Student: The target is a DUF2384 domain-containing protein from Burkholderiales.

Target sequence: MKKASTTSTSTTRLRTSNSPSAVDRPSPYASAAQTNALLAGSLDARMARLEANDMLSTDMAADLVGTTPVMINAWVAKGRAIGLTQARRGFKLPRWQFEPALWDALPKLSKALGTTEGWALLAFLETPSGALHGLTPRQAIEQGHLARVVEVAVAESY

Starting binder: QEEEEEEAEKYISDSEYRRKKRQLERKIKRLEKQNKGGDDDIEEEAITAKFSLLYLIQKYEQQQQQ

Structure prediction before any mutation:
């Protein structure tokens, strides 16, 4: 039983399209910089992403990795991990970043993009790229193409 | 582009695999013993070595299942 009777109590956020769809623009014509700005700026897209089923709390991420929530927060601050927040609440962390293929990639991408900001890193990693033949950077890294993805990240930092 | 870009995937012999695996396991053990005081940098290094070990195991198992 929840006492939070502020109006809508709840489950409505879980429409069907909870993960990737809120901000699908036609990729073939948007520049990488425009795509990054759109994802980083859209409140609706951010809220939908935070509620996706791949999002871990800091406690859950710490348990998965075998460390503490304090360590997770420190990793987010330095770009070792992607942490997403809205309204200055605790971080949500995409589970897939803790796959072995991605672990070494994240600091390299943070350096190449010149940012530790989680929404910018996420936008890069999840946006299909023509330079990657329609793959997202995450997909390309999982296929063993980290060096190519770093080149794309450098090009986008202009 | 085909995932057959083999420059990203290097074959690992059984002896090389066992050698690297032992190196990583010893490194993890050493770092965990060294980190009795809870040093964050040492903990991060140990966790990174664990990810490297997992990656090695995954690649070797994928190679063996061809």
């Amino acid at each position: 039983m929840k006492k939070a009777s502020t109006t809508s109590t709840s489950t409505t956020r879980l429409r069907t399209s909870n993960s990737p769809s809120a901000v699908d623009r036609p990729s073939p014509y948007a520049s990488a910089a425009q795509t990054n700005a759109l994802l980083a700026g859209s409140l609706d897209a951010r809220m939908a992403r935070l509620e996706a089923n791949d999002m871990l709390s800091t406690d859950m991420a710490a348990d998965l990795v075998g460390t503490t929530p304090v360590m997770i927060n420190a990793w987010v601050a330095k770009g070792r991990a992607i942490g997403l927040t809205q309204a200055r609440r605790g971080f949500k962390l995409p589970r897939w970043q803790f796959e072995p293929a991605l672990w070494d990639a994240l600091p390299k991408l943070s350096k190449a993009l010149g940012t530790t900001e989680g929404w910018a890193l996420l936008a890069f990693l999840e946006t299909p790229s023509g330079a990657l033949h329609g793959l997202t950077p995450r997909q390309a890294i999982e296929q063993g193409h980290l060096a190519r993805v770093v080149e794309v990240a450098v090009a986008e930092s202009y | 582009q085909e995932e057959e870009e083999e420059e990203a995937e290097k074959y690992i012999s059984d002896s090389e695999y066992r050698r690297k695996k032992r190196q990583l396991e010893r490194k993890i053990k050493r770092l965990e013993k060294q980190n009795k005081g809870g040093d964050d940098d040492i903990e991060e290094e140990a966790i990174t070595a664990k990810f490297s070990l997992l990656y090695l195991i995954q690649k070797y198992e994928q190679q063996q299942q061809q």

Every structure and change in binding discussed here is predicted, not measured.

Which way does affinity shift with glutamate in place of the binder's Asp40 and isoleucine in place of Phe51?

Tutor: Downward; predicted affinity drops sharply. In the binder's second helix, Asp40 rests on target Met71, while Phe51 nestles among target Val65, Phe98, Glu99, Pro100 and Trp103. Isoleucine may fill that largely hydrophobic patch poorly, but this candidate has no reliable pose to check.

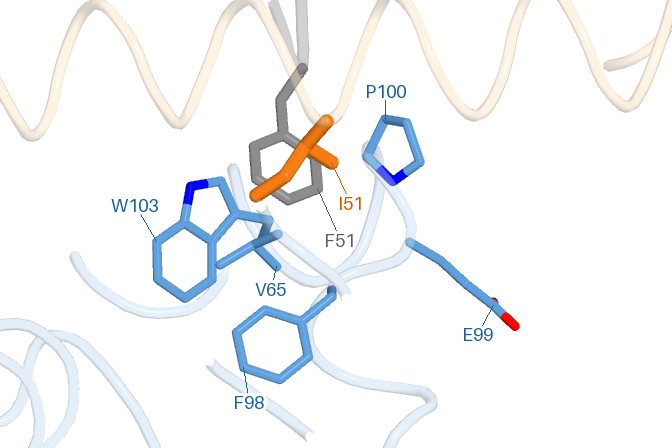
Isoleucine in place of Phe51 beside target Val65, Phe98, Pro100 and Trp103, with the old side chain gray, the new orange and target residues blue. Each close-up shows one of several predicted models, with close polar atoms joined by dashes; the description keeps to bonds found in a majority of the models.

Student: Is binding better or worse with leucine in place of Glu5, histidine in place of Phe51, glutamine in place of Leu54 and proline in place of Tyr55?

Tutor: Much worse, most likely. Glu5, in a loop, only grazes target His145, but the other three all touch target Pro100. Polar replacements and a helix-breaking proline could each spoil that packing.

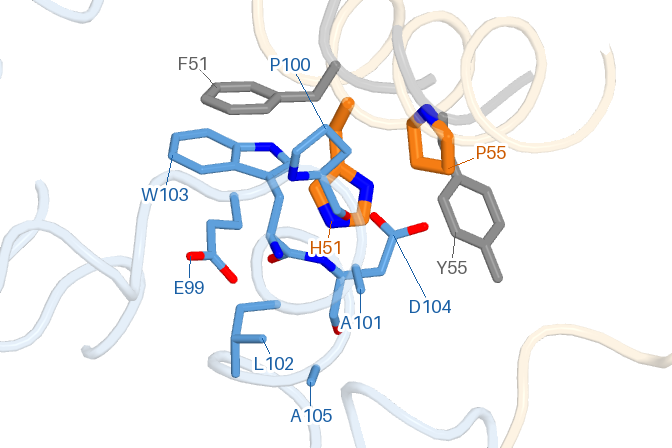
Histidine in place of Phe51 and proline in place of Tyr55, overlaid on the earlier pose near target Pro100 and Trp103.

Student: True or false: valine in place of both Glu44 and Gln58 favors binding over the parent sequence, our best so far.

Tutor: False; predicted binding suffers badly. Glu44 lies against target Trp75 and Arg80 and forms a salt bridge with target Lys78, which valine cannot do. Gln58 touches target Pro100, so either substitution could matter.

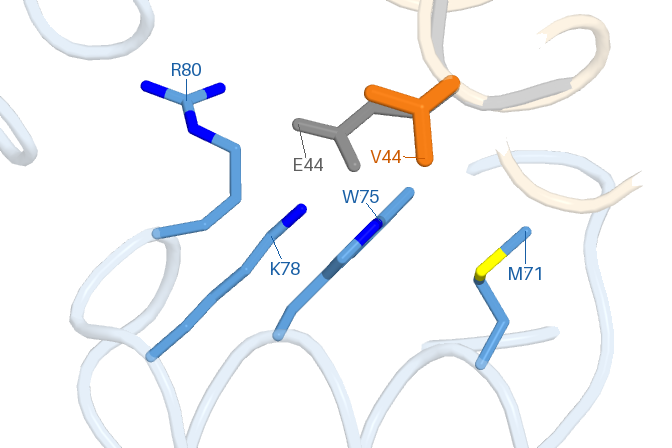
Valine in place of Glu44, overlaid on the earlier pose near target Trp75, Lys78 and Arg80.

Student: Is binding affected by arginine in place of Glu9, tyrosine in place of Glu43 and Phe51, and methionine in place of Glu44?

Tutor: It seems so: modelled binding weakens greatly. Glu9 merely brushes target Gln143, but Glu43 hydrogen-bonds to target Thr67 and leans on Met71. Removing it and Glu44 probably costs polar anchors, and tyrosine brings a hydroxyl into Phe51's oily surroundings.

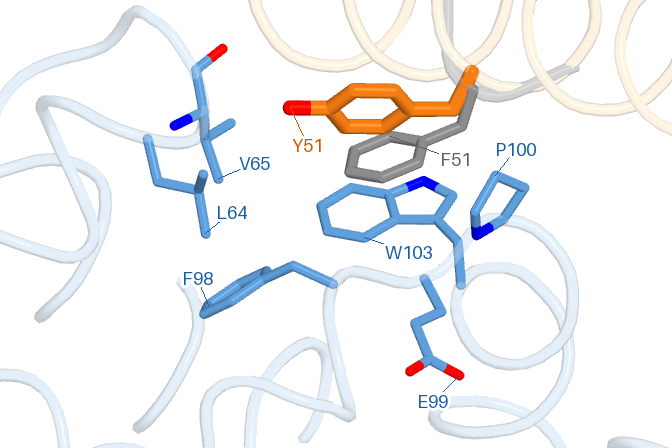
Tyrosine in place of Phe51, overlaid on the earlier pose near target Val65, Phe98 and Trp103.

Student: Should I expect binding to stay intact with glutamate in place of Asp40, arginine in place of Glu43, glutamine in place of Glu44 and leucine in place of Phe51?

Tutor: Expect a large change for the worse. Reversing one negative charge and neutralizing another plausibly sits badly near target Lys78 and Arg80, though leucine's different shape may contribute.

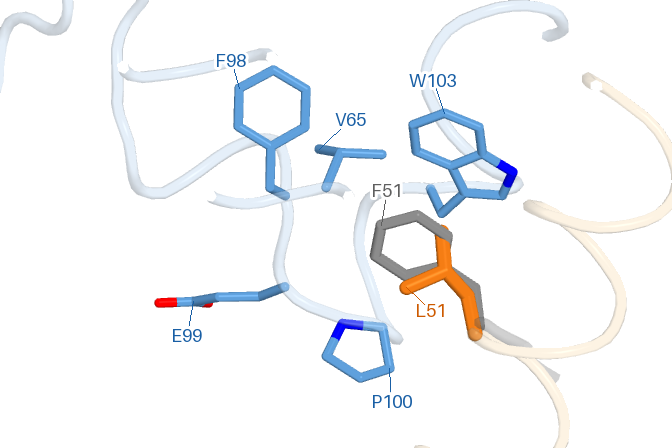
Leucine in place of Phe51, overlaid on the earlier pose near target Val65, Pro100 and Trp103.

Student: Does the binder stick better with aspartate in place of Glu5 and Glu43, serine in place of Asp40 and tryptophan in place of Tyr55?

Tutor: No, predicted binding is far worse. Shorter side chains at 40 and 43 may fall short of target Met71 and Thr67. Tryptophan may be too bulky where Tyr55 meets target Pro100 and Ala101.

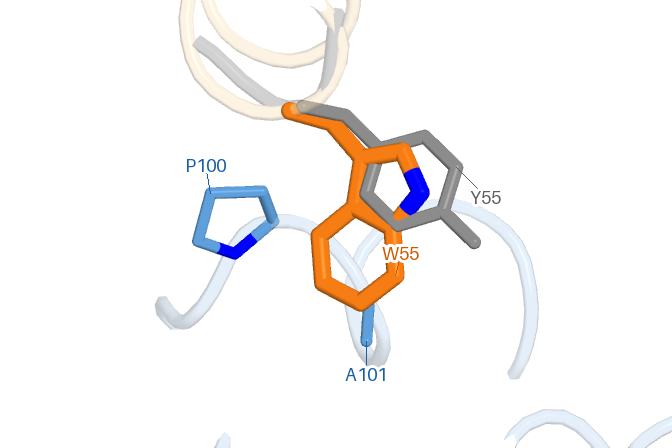
Tryptophan in place of Tyr55, overlaid on the earlier pose near target Pro100 and Ala101.

Student: Predict the shift with glutamate in place of Asp40, threonine in place of Ile47, methionine in place of Phe51 and alanine in place of Leu54.

Tutor: Steeply downward, by prediction. Ile47 sits against target Val65, Trp75 and Trp103, an unwelcoming spot for threonine's hydroxyl. With positions 51 and 54 also altered, the helix probably loses much of its hydrophobic grip.

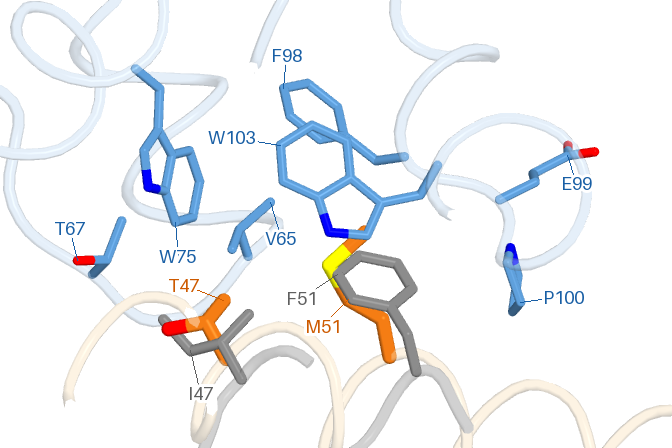
Methionine in place of Phe51 and threonine in place of Ile47, with target Val65, Trp75 and Trp103.

Student: Better or worse with methionine in place of Gln1 and phenylalanine in place of Tyr55?

Tutor: Worse, most likely. Position 1 has no lasting target contact either way. Phenylalanine keeps tyrosine's contact with target Pro100 but loses Ala101, suggesting that the hydroxyl's extra reach helps in this pose.

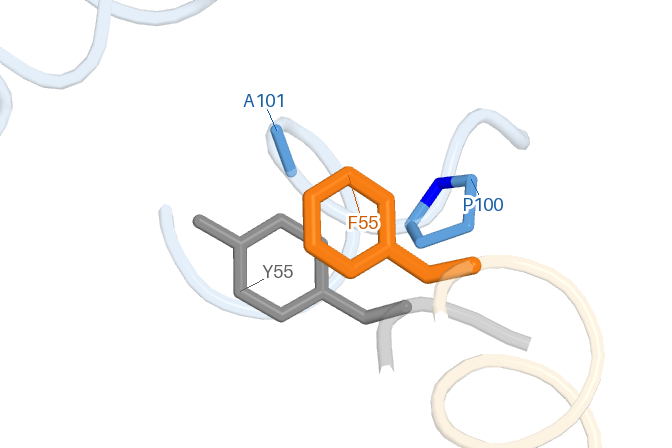
Phenylalanine in place of Tyr55, with target Pro100 and Ala101.

Student: True or false: binding benefits from aspartate in place of Glu5, valine in place of Ala8, asparagine in place of Leu54 and arginine in place of Gln58.

Tutor: False; the prediction is far poorer. Loop positions 5 and 8 contribute little contact, whereas Leu54 and Gln58 both meet target Pro100. Asparagine is a poor stand-in for leucine's nonpolar surface, but no substitution is isolated.

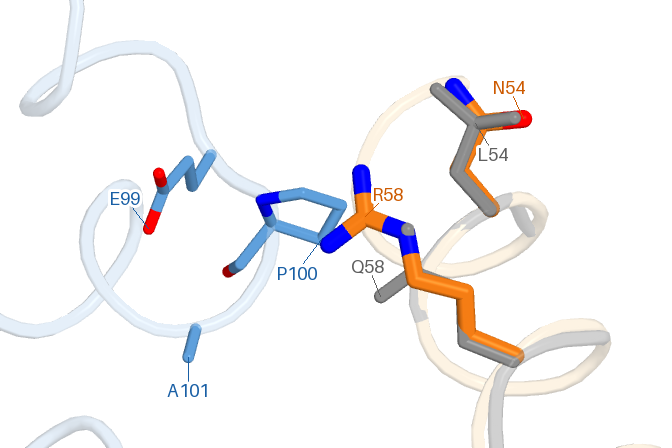
Arginine in place of Gln58 and asparagine in place of Leu54, overlaid on the earlier pose near target Glu99 and Pro100.

Student: Is there an effect from tyrosine in place of Gln1, leucine in place of Ala8, isoleucine in place of Phe51 and glutamine in place of Tyr55?

Tutor: Apparently: computed binding weakens severely. Gln1 and Ala8 have no consistent target partner, so the likelier cause is removing both aromatic rings from around target Pro100.

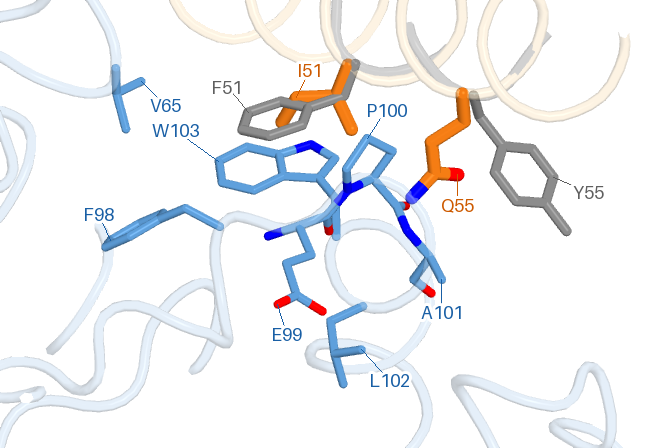
Isoleucine in place of Phe51 and glutamine in place of Tyr55, overlaid on the earlier pose near target Pro100 and Trp103.

Student: Does binding stay intact or change with just methionine in place of Phe51 and alanine in place of Leu54?

Tutor: It is predicted to change, much for the worse. This pair is damaging even with Asp40 and Ile47 retained. A flexible chain and a lone methyl group presumably cover target Pro100 less well.

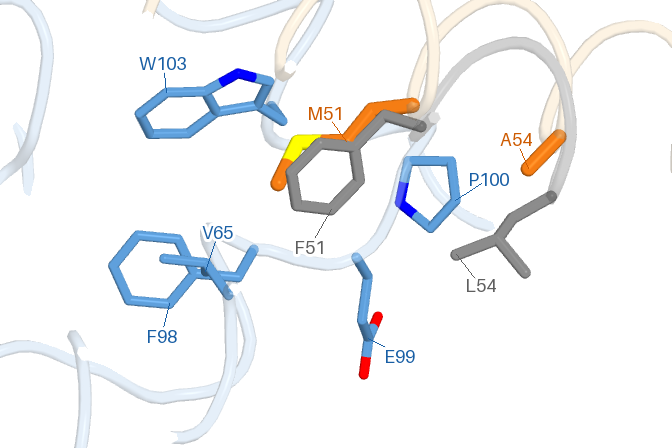
Methionine in place of Phe51 and alanine in place of Leu54, with target Phe98, Pro100 and Trp103.

Student: Does lysine in place of Glu44, with valine in place of Tyr55, make the binder stick better?

Tutor: No, expected binding is much weaker. Lysine would face the like charges of target Lys78 and Arg80, and valine lacks tyrosine's reach toward target Pro100 and Ala101.

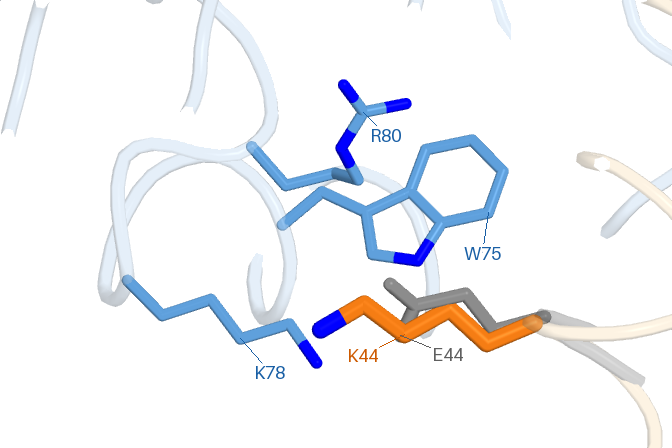
Lysine in place of Glu44, overlaid on the earlier pose near target Trp75, Lys78 and Arg80.

Student: Where does affinity go with aspartate in place of Glu5, serine in place of Asp40, histidine in place of Glu43 and asparagine in place of Glu44?

Tutor: Likely far downward. The helix sheds its acidic cluster, probably sacrificing the salt bridge to target Lys78 and disturbing the hydrogen bond to Thr67. Like the other heavy losses, this candidate has no trustworthy pose, so these reasons remain inferences.

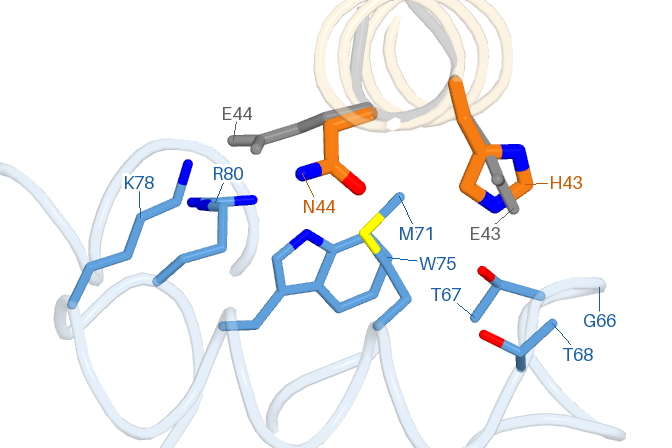
Asparagine in place of Glu44 and histidine in place of Glu43, overlaid on the earlier pose near target Thr67, Lys78 and Arg80.

Student: Is binding worse or better with glutamate in place of Asp40 and arginine in place of Gln58?

Tutor: Better, most likely. Glu40 still rests on target Met71. Arg58 trades glutamine's contact with target Pro100 for a salt bridge to Glu99, a plausible source of the gain, although Tyr55 loses target Ala101. Both substitutions appear in earlier, poorer candidates, where their companions may have been responsible. This becomes the parent sequence.

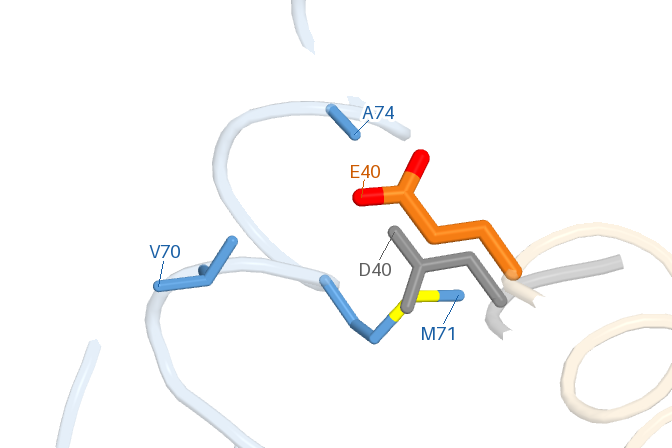
Glutamate in place of Asp40, with target Val70, Met71 and Ala74.

Student: True or false: relative to that parent sequence, binding gains from lysine in place of Ala8, valine in place of Ile47, isoleucine in place of Phe51 and alanine in place of Ser52.

Tutor: True, according to the prediction, and the pose shifts. Val47 keeps target Val65 and Trp75 but exchanges Trp103 for Thr67. Ile51 keeps phenylalanine's partners and adds target Val65, which Phe51 no longer touches in the parent sequence. Ala52 skims target Pro100, and Lys8 finds no stable partner.

Elsewhere, binder Lys50 gains a hydrogen bond to the backbone of target Gly66, Leu54 moves from target Pro100 to Leu64, and Glu44 loses its bridge to target Lys78. Smaller side chains may let the helix reseat. Since isoleucine at 51 also appears in much poorer candidates, its value seems to depend on context. All four substitutions carry forward.

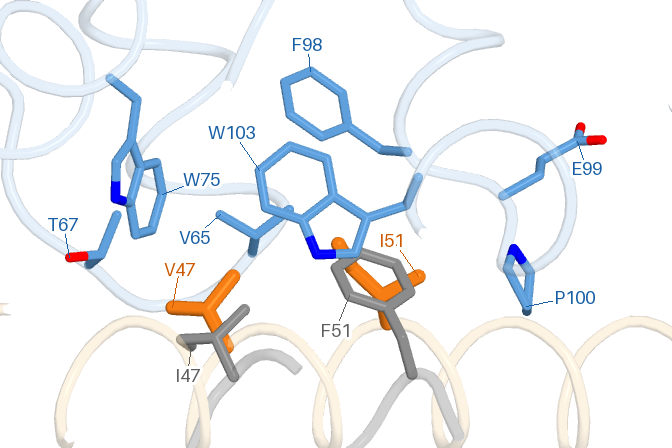
Isoleucine in place of Phe51 and valine in place of Ile47, with target Val65, Thr67, Trp75 and Trp103.

Student: Do proline in place of Glu5 and methionine in place of Leu54 affect binding?

Tutor: They don't appear to; predicted binding is about the same. Pro5 only just reaches target Gln143, and methionine preserves leucine's nonpolar contact with target Leu64. The parent sequence stays.

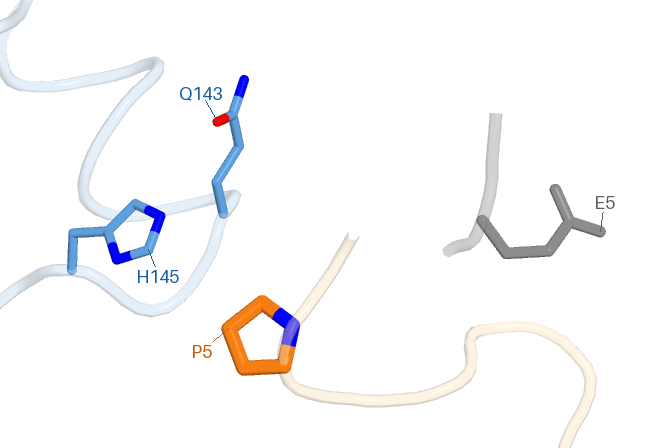
Proline in place of Glu5 near target Gln143 and His145, with the old binder overlaid on the new pose.

Student: Which design is best overall?

Tutor: The one with Lys8, Glu40, Val47, Ile51, Ala52 and Arg58. It has a confidently modelled interface and is predicted to bind far better than the start.

Final sequence: QEEEEEEKEKYISDSEYRRKKRQLERKIKRLEKQNKGGDEDIEEEAVTAKIALLYLIRKYEQQQQQ

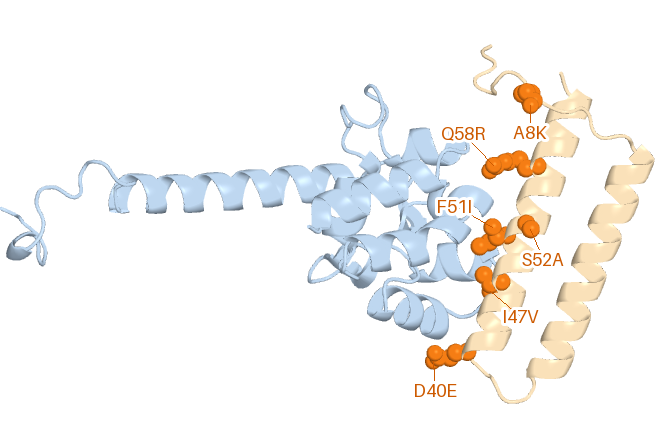
The final complex, with the target pale blue, the binder pale orange and side chains differing from the start as orange spheres.

Student: What does this target want from a binder?

Tutor: The predictions favor a helix with a hydrophobic middle and charged ends. Binder Val47 and Ile51 together cover target Val65, Trp75, Phe98, Pro100 and Trp103. Leucine or methionine at 54 meets target Leu64, and Tyr55 meets Pro100. Binder Thr48 and Lys50 hydrogen-bond to target Trp103 and the Gly66 backbone, respectively.

At one end, the predictions favor acids: Glu40 against target Met71, Glu43 bonded to target Thr67, and Glu44, now bridging to target Arg80. At the other, they favor Arg58 opposite target Glu99. Although the substitutions all come in groups, the results argue against removing those acids, putting polar residues at 47, 51 or 54, replacing Tyr55, or judging a central side chain without its neighbors.